Student: This site features a tryptophan on a strand, among helices and loops. It belongs to UPF0102 protein A3B32_00620 from Candidatus Uhrbacteria.

The target sequence is: MMTIGQRGERIAARYLMQQGYRVLVRGWHGGGCEIDLIALDGDEVVFVEVKTRRNIAMGFPEQAVGTAKLRHIERGAQAWLLAHDPKTRWRVDVVSILYRDGTPHLTHFRGIGYA

The starting nanobody, numbered sequentially along its chain, is: QVQLQESGGGLVMTGGSLRLSCAVSGRTSDIRLMAWFRQAPGKEREFVSGMTWSGFVSYSADSVKDRFTISRDKTKNTVYLQMNSLKPEDTAVYYCAAAQNLGVLARLTASSVNYWGQGTQVTVSS

Backbone model:
């Protein structure tokens, strides 16, 4: 049985593919960090954090992605980039999924920290 | 295009501190990495300290990692290098550098740099 987070990651991956991204890795571990999804947006590598909530009582899902988490994601990104040396640009995105009445509502925040 | 302008260099005694500034202007949305390099007389430019443009990840050369700290003020588009416990071997021209296409901070070399500042002299006397 999939957890709510595992369902959220699957939904995010499908969304990205529908937007024309090529999903390279799901659930990557490296550099002491975990990255939910790694994808290509054209020739740009995108490291994706997926946050899922069943309701807004704990705030919107993207509000749970704080500075410390973003720092960890970037450390993992640097580890992946070092290992694969893609010679391309990169960015970090957040995909937020909020369930309302059993229906997932997705918002894609592009380029966190680079706008 | 991106323009980089260093300031804050000068003469300082061994053990002293100095803070370098790099004013960043132009099309900053293309920047991925920022770094400081230095060049001592008769030597090649060498990496000193760098960070992702977000400021979340930094990496410094082993020779300076406990003494130098790179940082950024996002409100002023200014990158800093705080240099503490300075030694005579730190004497060099320090250059601000920006990279747009390379994403790997740990492999940043002079050949990967897209934009350079003009340099600022740091002299550490005994």

How are its variants judged?

Tutor: Each is compared with the running best. All structures and binding outcomes here are computed, and none is measured in the lab.

Student: Take D30S+T52S+Q100F. In the nanobody, D30 forms a salt bridge with the target's R89, Q100 grazes R89, and T52 hydrogen-bonds to the target's E74 while resting on that tryptophan, W90.

Tutor: This variant is predicted to bind more weakly, with no reliable placement on the target. Losing the salt bridge or threonine's methyl group could be responsible.

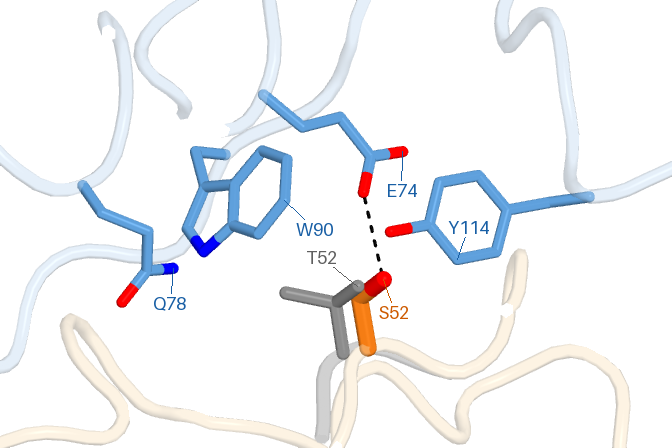
T52S near the target's E74 and W90, with the old side chain gray, the new one orange and target residues blue. These views use one predicted model apiece and draw its polar contacts as dashes; the text follows the consensus of the predictions, so the two can differ.

Student: And T52S+Q100E, which alters the same contacts at 52 and 100 but leaves D30?

Tutor: It also comes out behind in the prediction, its position uncertain. Serine keeps a hydroxyl, so the shared loss of the methyl is a suspect, though Q100E may contribute.

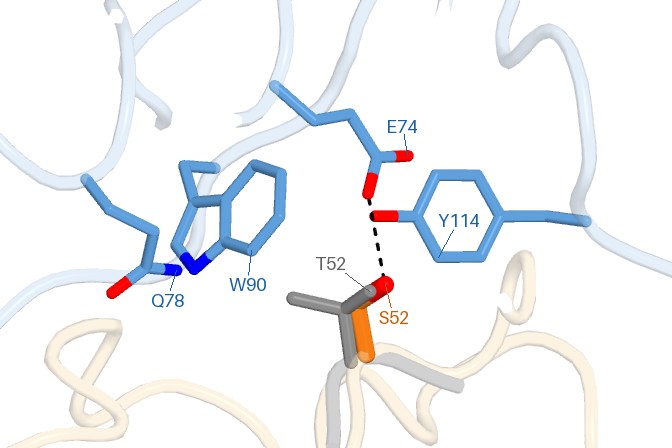
T52S beside the target's E74, Q78 and W90.

Student: What about R32Q+Q100D? Besides Q100's light touch on R89, R32 in CDR1 pairs with the target's E44, bonds to W90's backbone, lies against Y114 and sits near R89.

Tutor: The pair is computed to be favorable and becomes the running best. Q32 packs against R89, and D100 makes a backbone hydrogen bond with it. Removing a positive charge near that arginine and adding a negative one plausibly outweighs the lost salt bridges, to E44 and between the binder's R107 and the target's D85.

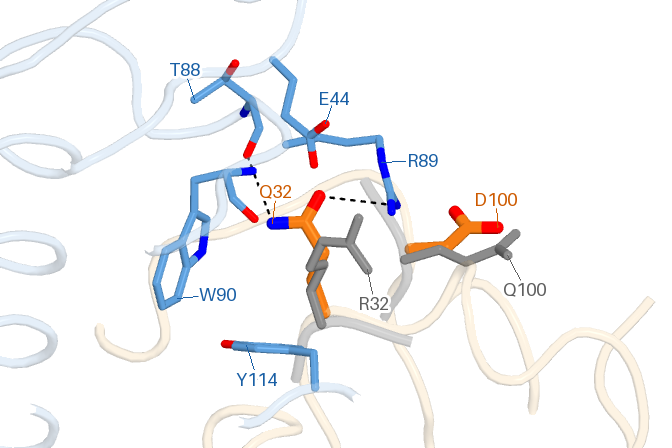
R32Q+Q100D with the target's E44, R89, W90 and Y114.

Student: Next is Q32R+S54N. Q32 leans on R89, while S54 in CDR2 hydrogen-bonds to E74 and touches Y114.

Tutor: Predicted binding is far weaker, and no dependable pose emerges. Arginine probably restores the repulsion with R89, and asparagine may fit poorly beside E74.

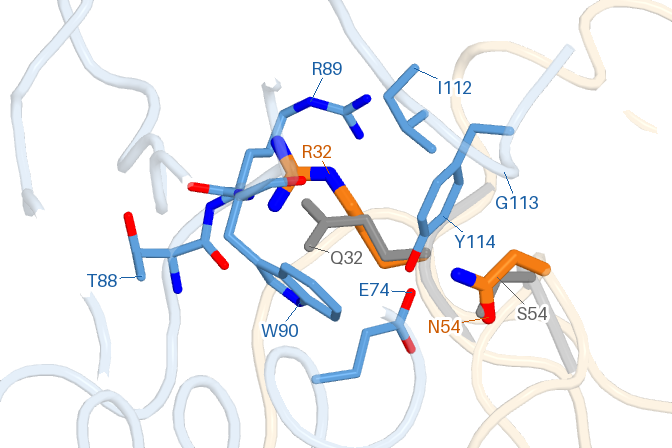
Q32R+S54N laid onto the earlier pose, near the target's E74, R89 and Y114.

Student: How does D30A+I31M+L105V fare? D30 now has a backbone hydrogen bond with R89, I31 brushes Y114, and L105 bonds through its backbone to the target's Q78.

Tutor: It falls behind in the prediction. V105 keeps the backbone bond, but A30 and M31 make no lasting contact, and the binder's Q32, W53 and S54 lose packing on R89 or Y114. That edge seems to loosen, despite extra packing on Q78.

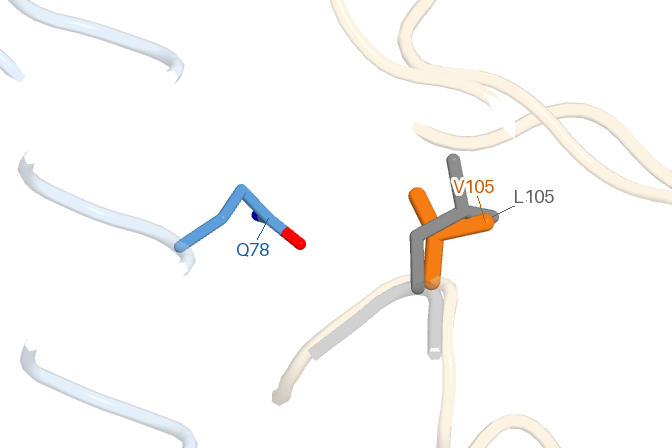
L105V beside the target's Q78.

Student: Consider T52V+F56I. T52 touches E74 and W90, and F56 covers the target's helical T67, L70, R71 and E74.

Tutor: This is computed to be strongly unfavorable, with no trustworthy pose. Valine has threonine's shape but no hydroxyl for E74, and isoleucine's branching near the backbone may suit the helix poorly.

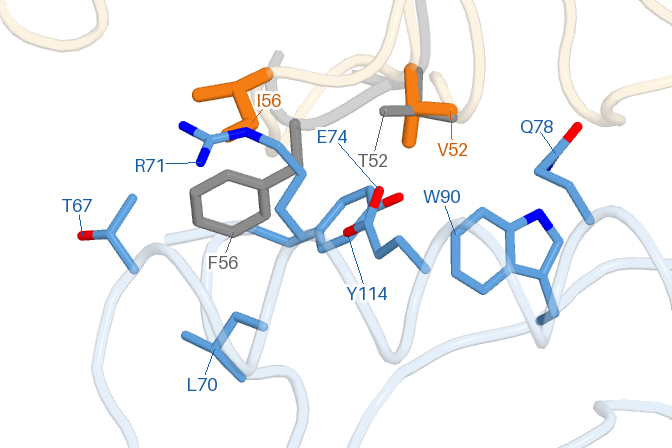
T52V+F56I laid onto the earlier pose, with the target's L70, R71, E74 and W90.

Student: Then T52H+R107V? T52 has those same partners, and R107 in CDR3 rests on the target's L82 and P86.

Tutor: The variant comes out far behind in the prediction and finds no convincing placement. Histidine may crowd the space by W90, while valine may be too short to reach L82.

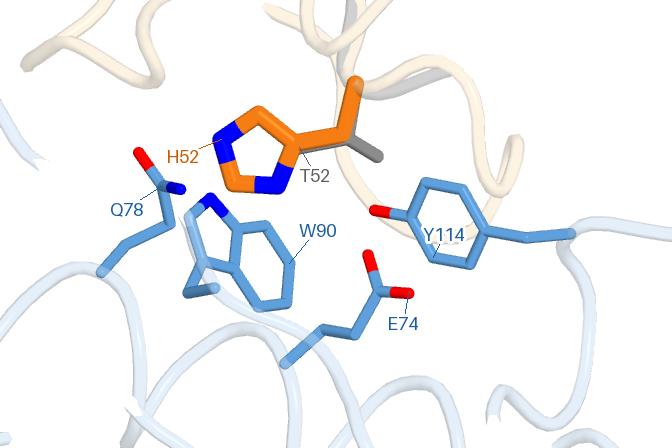
T52H laid onto the earlier pose, near the target's E74, Q78 and W90.

Student: What of Q32L+F56Q+G103N? Q32 meets R89, F56 lies on the helix, and G103 makes backbone hydrogen bonds with Q78 and W90.

Tutor: It is predicted to bind much more weakly, with the pose unresolved. Glutamine puts a polar group by L70, and a side chain at 103 could obstruct the backbone's close approach.

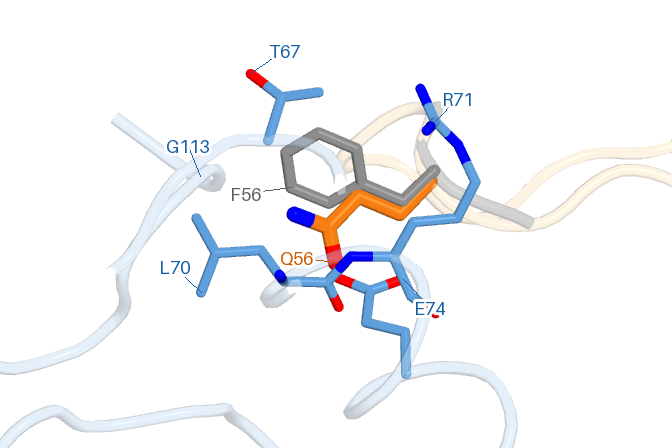
F56Q laid onto the earlier pose, with the target's T67, L70, R71 and E74.

Student: Now T52F+F56Y+L102F. Along with T52 by E74 and W90 and F56 on the helix, this replaces L102, which contacts the target's K87.

Tutor: The computed effect is very unfavorable, and the placement is unreliable. Phenylalanine at 52 adds bulk and removes the hydroxyl, a likely cause, though not an isolated one.

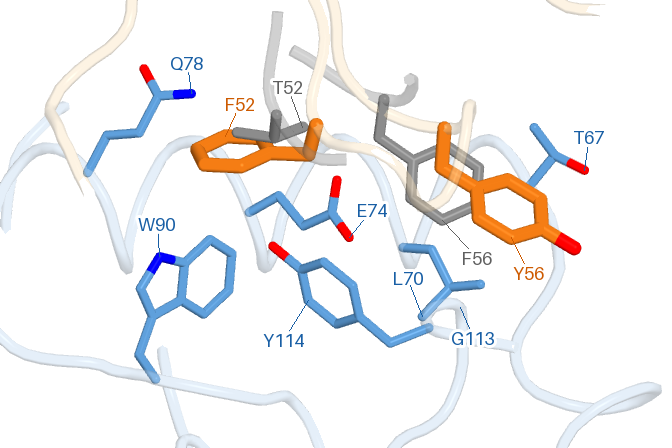
T52F+F56Y near the target's L70, E74 and W90.

Student: And L102F+V104I? L102 touches K87, and V104 sits against the target's L81, L82 and P86.

Tutor: This one is predicted to bind more tightly, so both changes carry forward. F102 has no stable contact, while I104 packs against L81, L82 and D85. Its extra carbon may cover the two leucines better, although F102 could help indirectly.

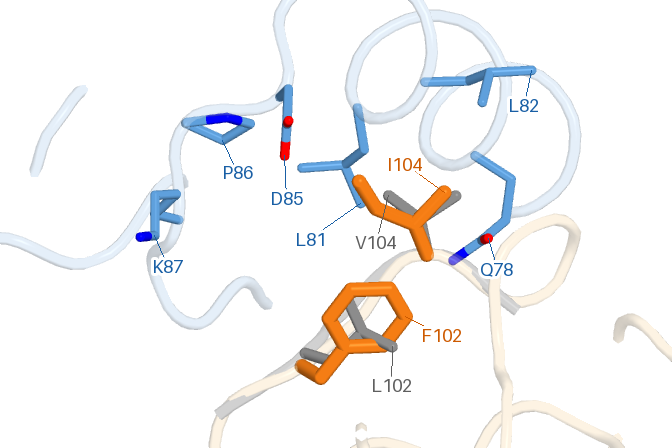
L102F+V104I with the target's L81, L82, D85 and K87.

Student: What happens with F56L+S58T+S112N? F56 spans T67, L70, R71 and E74, whereas the binder's S58 and S112 have no consistent partners.

Tutor: It comes out ahead in the prediction and takes over as the running best. L56 packs on L70 and R71 and gains a backbone hydrogen bond with R71, perhaps because leucine lets the loop settle closer. T58 and N112 make no regular contact, but a contribution from them can't be excluded.

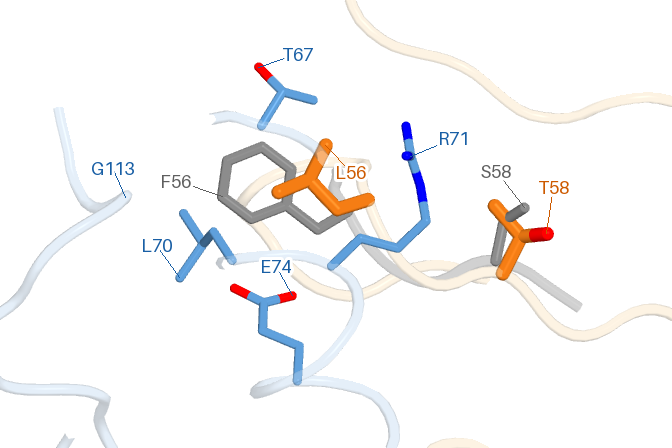
F56L+S58T near the target's L70, R71 and E74.

Student: Take Q32R+L56I+I104L. Q32 packs on R89 and by now hydrogen-bonds to Y114 and W90's backbone. L56 meets L70 and R71, and I104 meets L81, L82 and D85.

Tutor: Binding is predicted to be far weaker, without a credible pose. Arginine again brings like charge toward R89, and the two isomer swaps shift branch points in ways that may spoil packing.

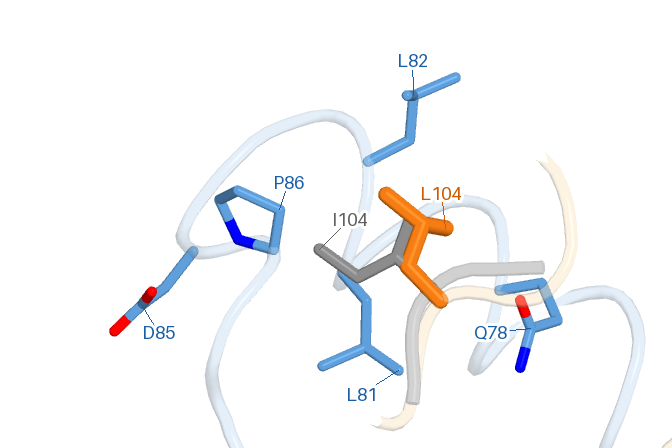
I104L beside the target's L81, L82 and D85.

Student: How about S54P+D100E? S54 hydrogen-bonds to E74, and D100 has its backbone bond with R89.

Tutor: That is computed to be unfavorable. P54 nestles against the target's E74, G113 and Y114 but cannot donate a hydrogen bond, and the longer E100 only skims R89. The added packing apparently fails to repay two lost bonds.

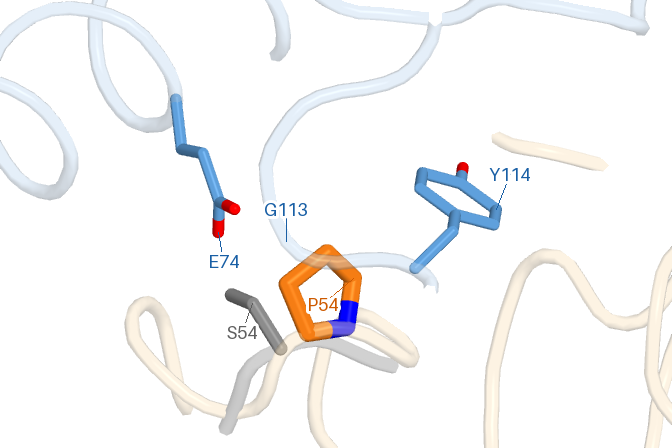
S54P with the target's E74, G113 and Y114.

Student: And S54E+L56I, replacing the serine bonded to E74 and the leucine on L70 and R71?

Tutor: The prediction puts it far behind, with no settled pose. Glutamate would likely repel E74. Isoleucine at 56 again accompanies a large predicted loss, though it never appears alone.

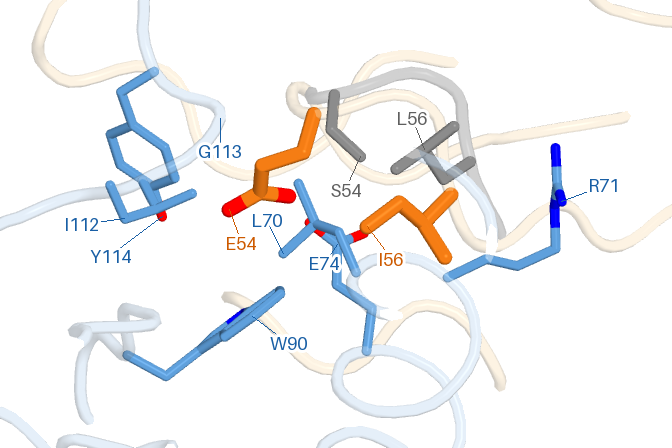
S54E+L56I laid onto the earlier pose, near the target's L70, R71 and E74.

Student: What does D30Q+I31L do? D30 has a backbone bond with R89, and I31 just reaches Y114.

Tutor: Predicted binding is about the same, so the running best stays. Q30 keeps the backbone bond and adds another hydrogen bond to R89, while L31 still only brushes Y114. The new bond may simply offset the lost negative charge.

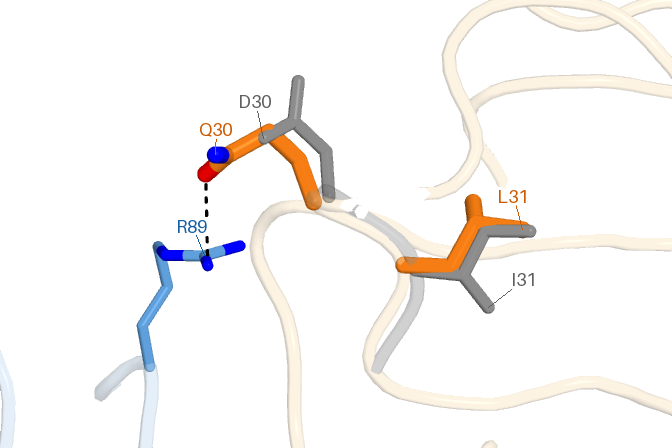
D30Q+I31L beside the target's R89.

Student: Which design is best overall?

Tutor: The one carrying R32Q+F56L+S58T+Q100D+L102F+V104I+S112N. It is predicted to bind far more tightly than the start, with a confidently modelled interface.

Its sequence is: QVQLQESGGGLVMTGGSLRLSCAVSGRTSDIQLMAWFRQAPGKEREFVSGMTWSGLVTYSADSVKDRFTISRDKTKNTVYLQMNSLKPEDTAVYYCAAADNFGILARLTASNVNYWGQGTQVTVSS

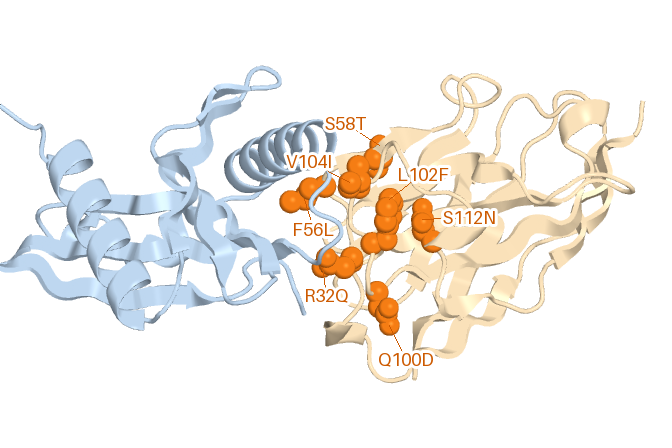
The final complex, target pale blue and binder pale orange, with side chains that differ from the start as orange spheres.

Student: So what does this target want from a binder?

Tutor: With the caution that changes always come in groups, the predictions favor small hydroxyl side chains facing the target's E74: serine at binder position 54, and threonine at 52, which also packs on Q78 and W90. Around R89 they favor neutral or acidic partners, namely Q32, D100 and either aspartate or glutamine at 30.

Hydrophobic shape seems to matter too, with leucine at 56 against the target's L70 and R71, and isoleucine at 104 against L81 and L82. The best model retains backbone bonds from the binder's G103 and L105 to Q78, and R107 regains its salt bridge with D85.

The predictions argue against arginine at 32, isoleucine or glutamine at 56, a side chain at 103, and replacing T52 or S54, especially with bulk or negative charge next to E74.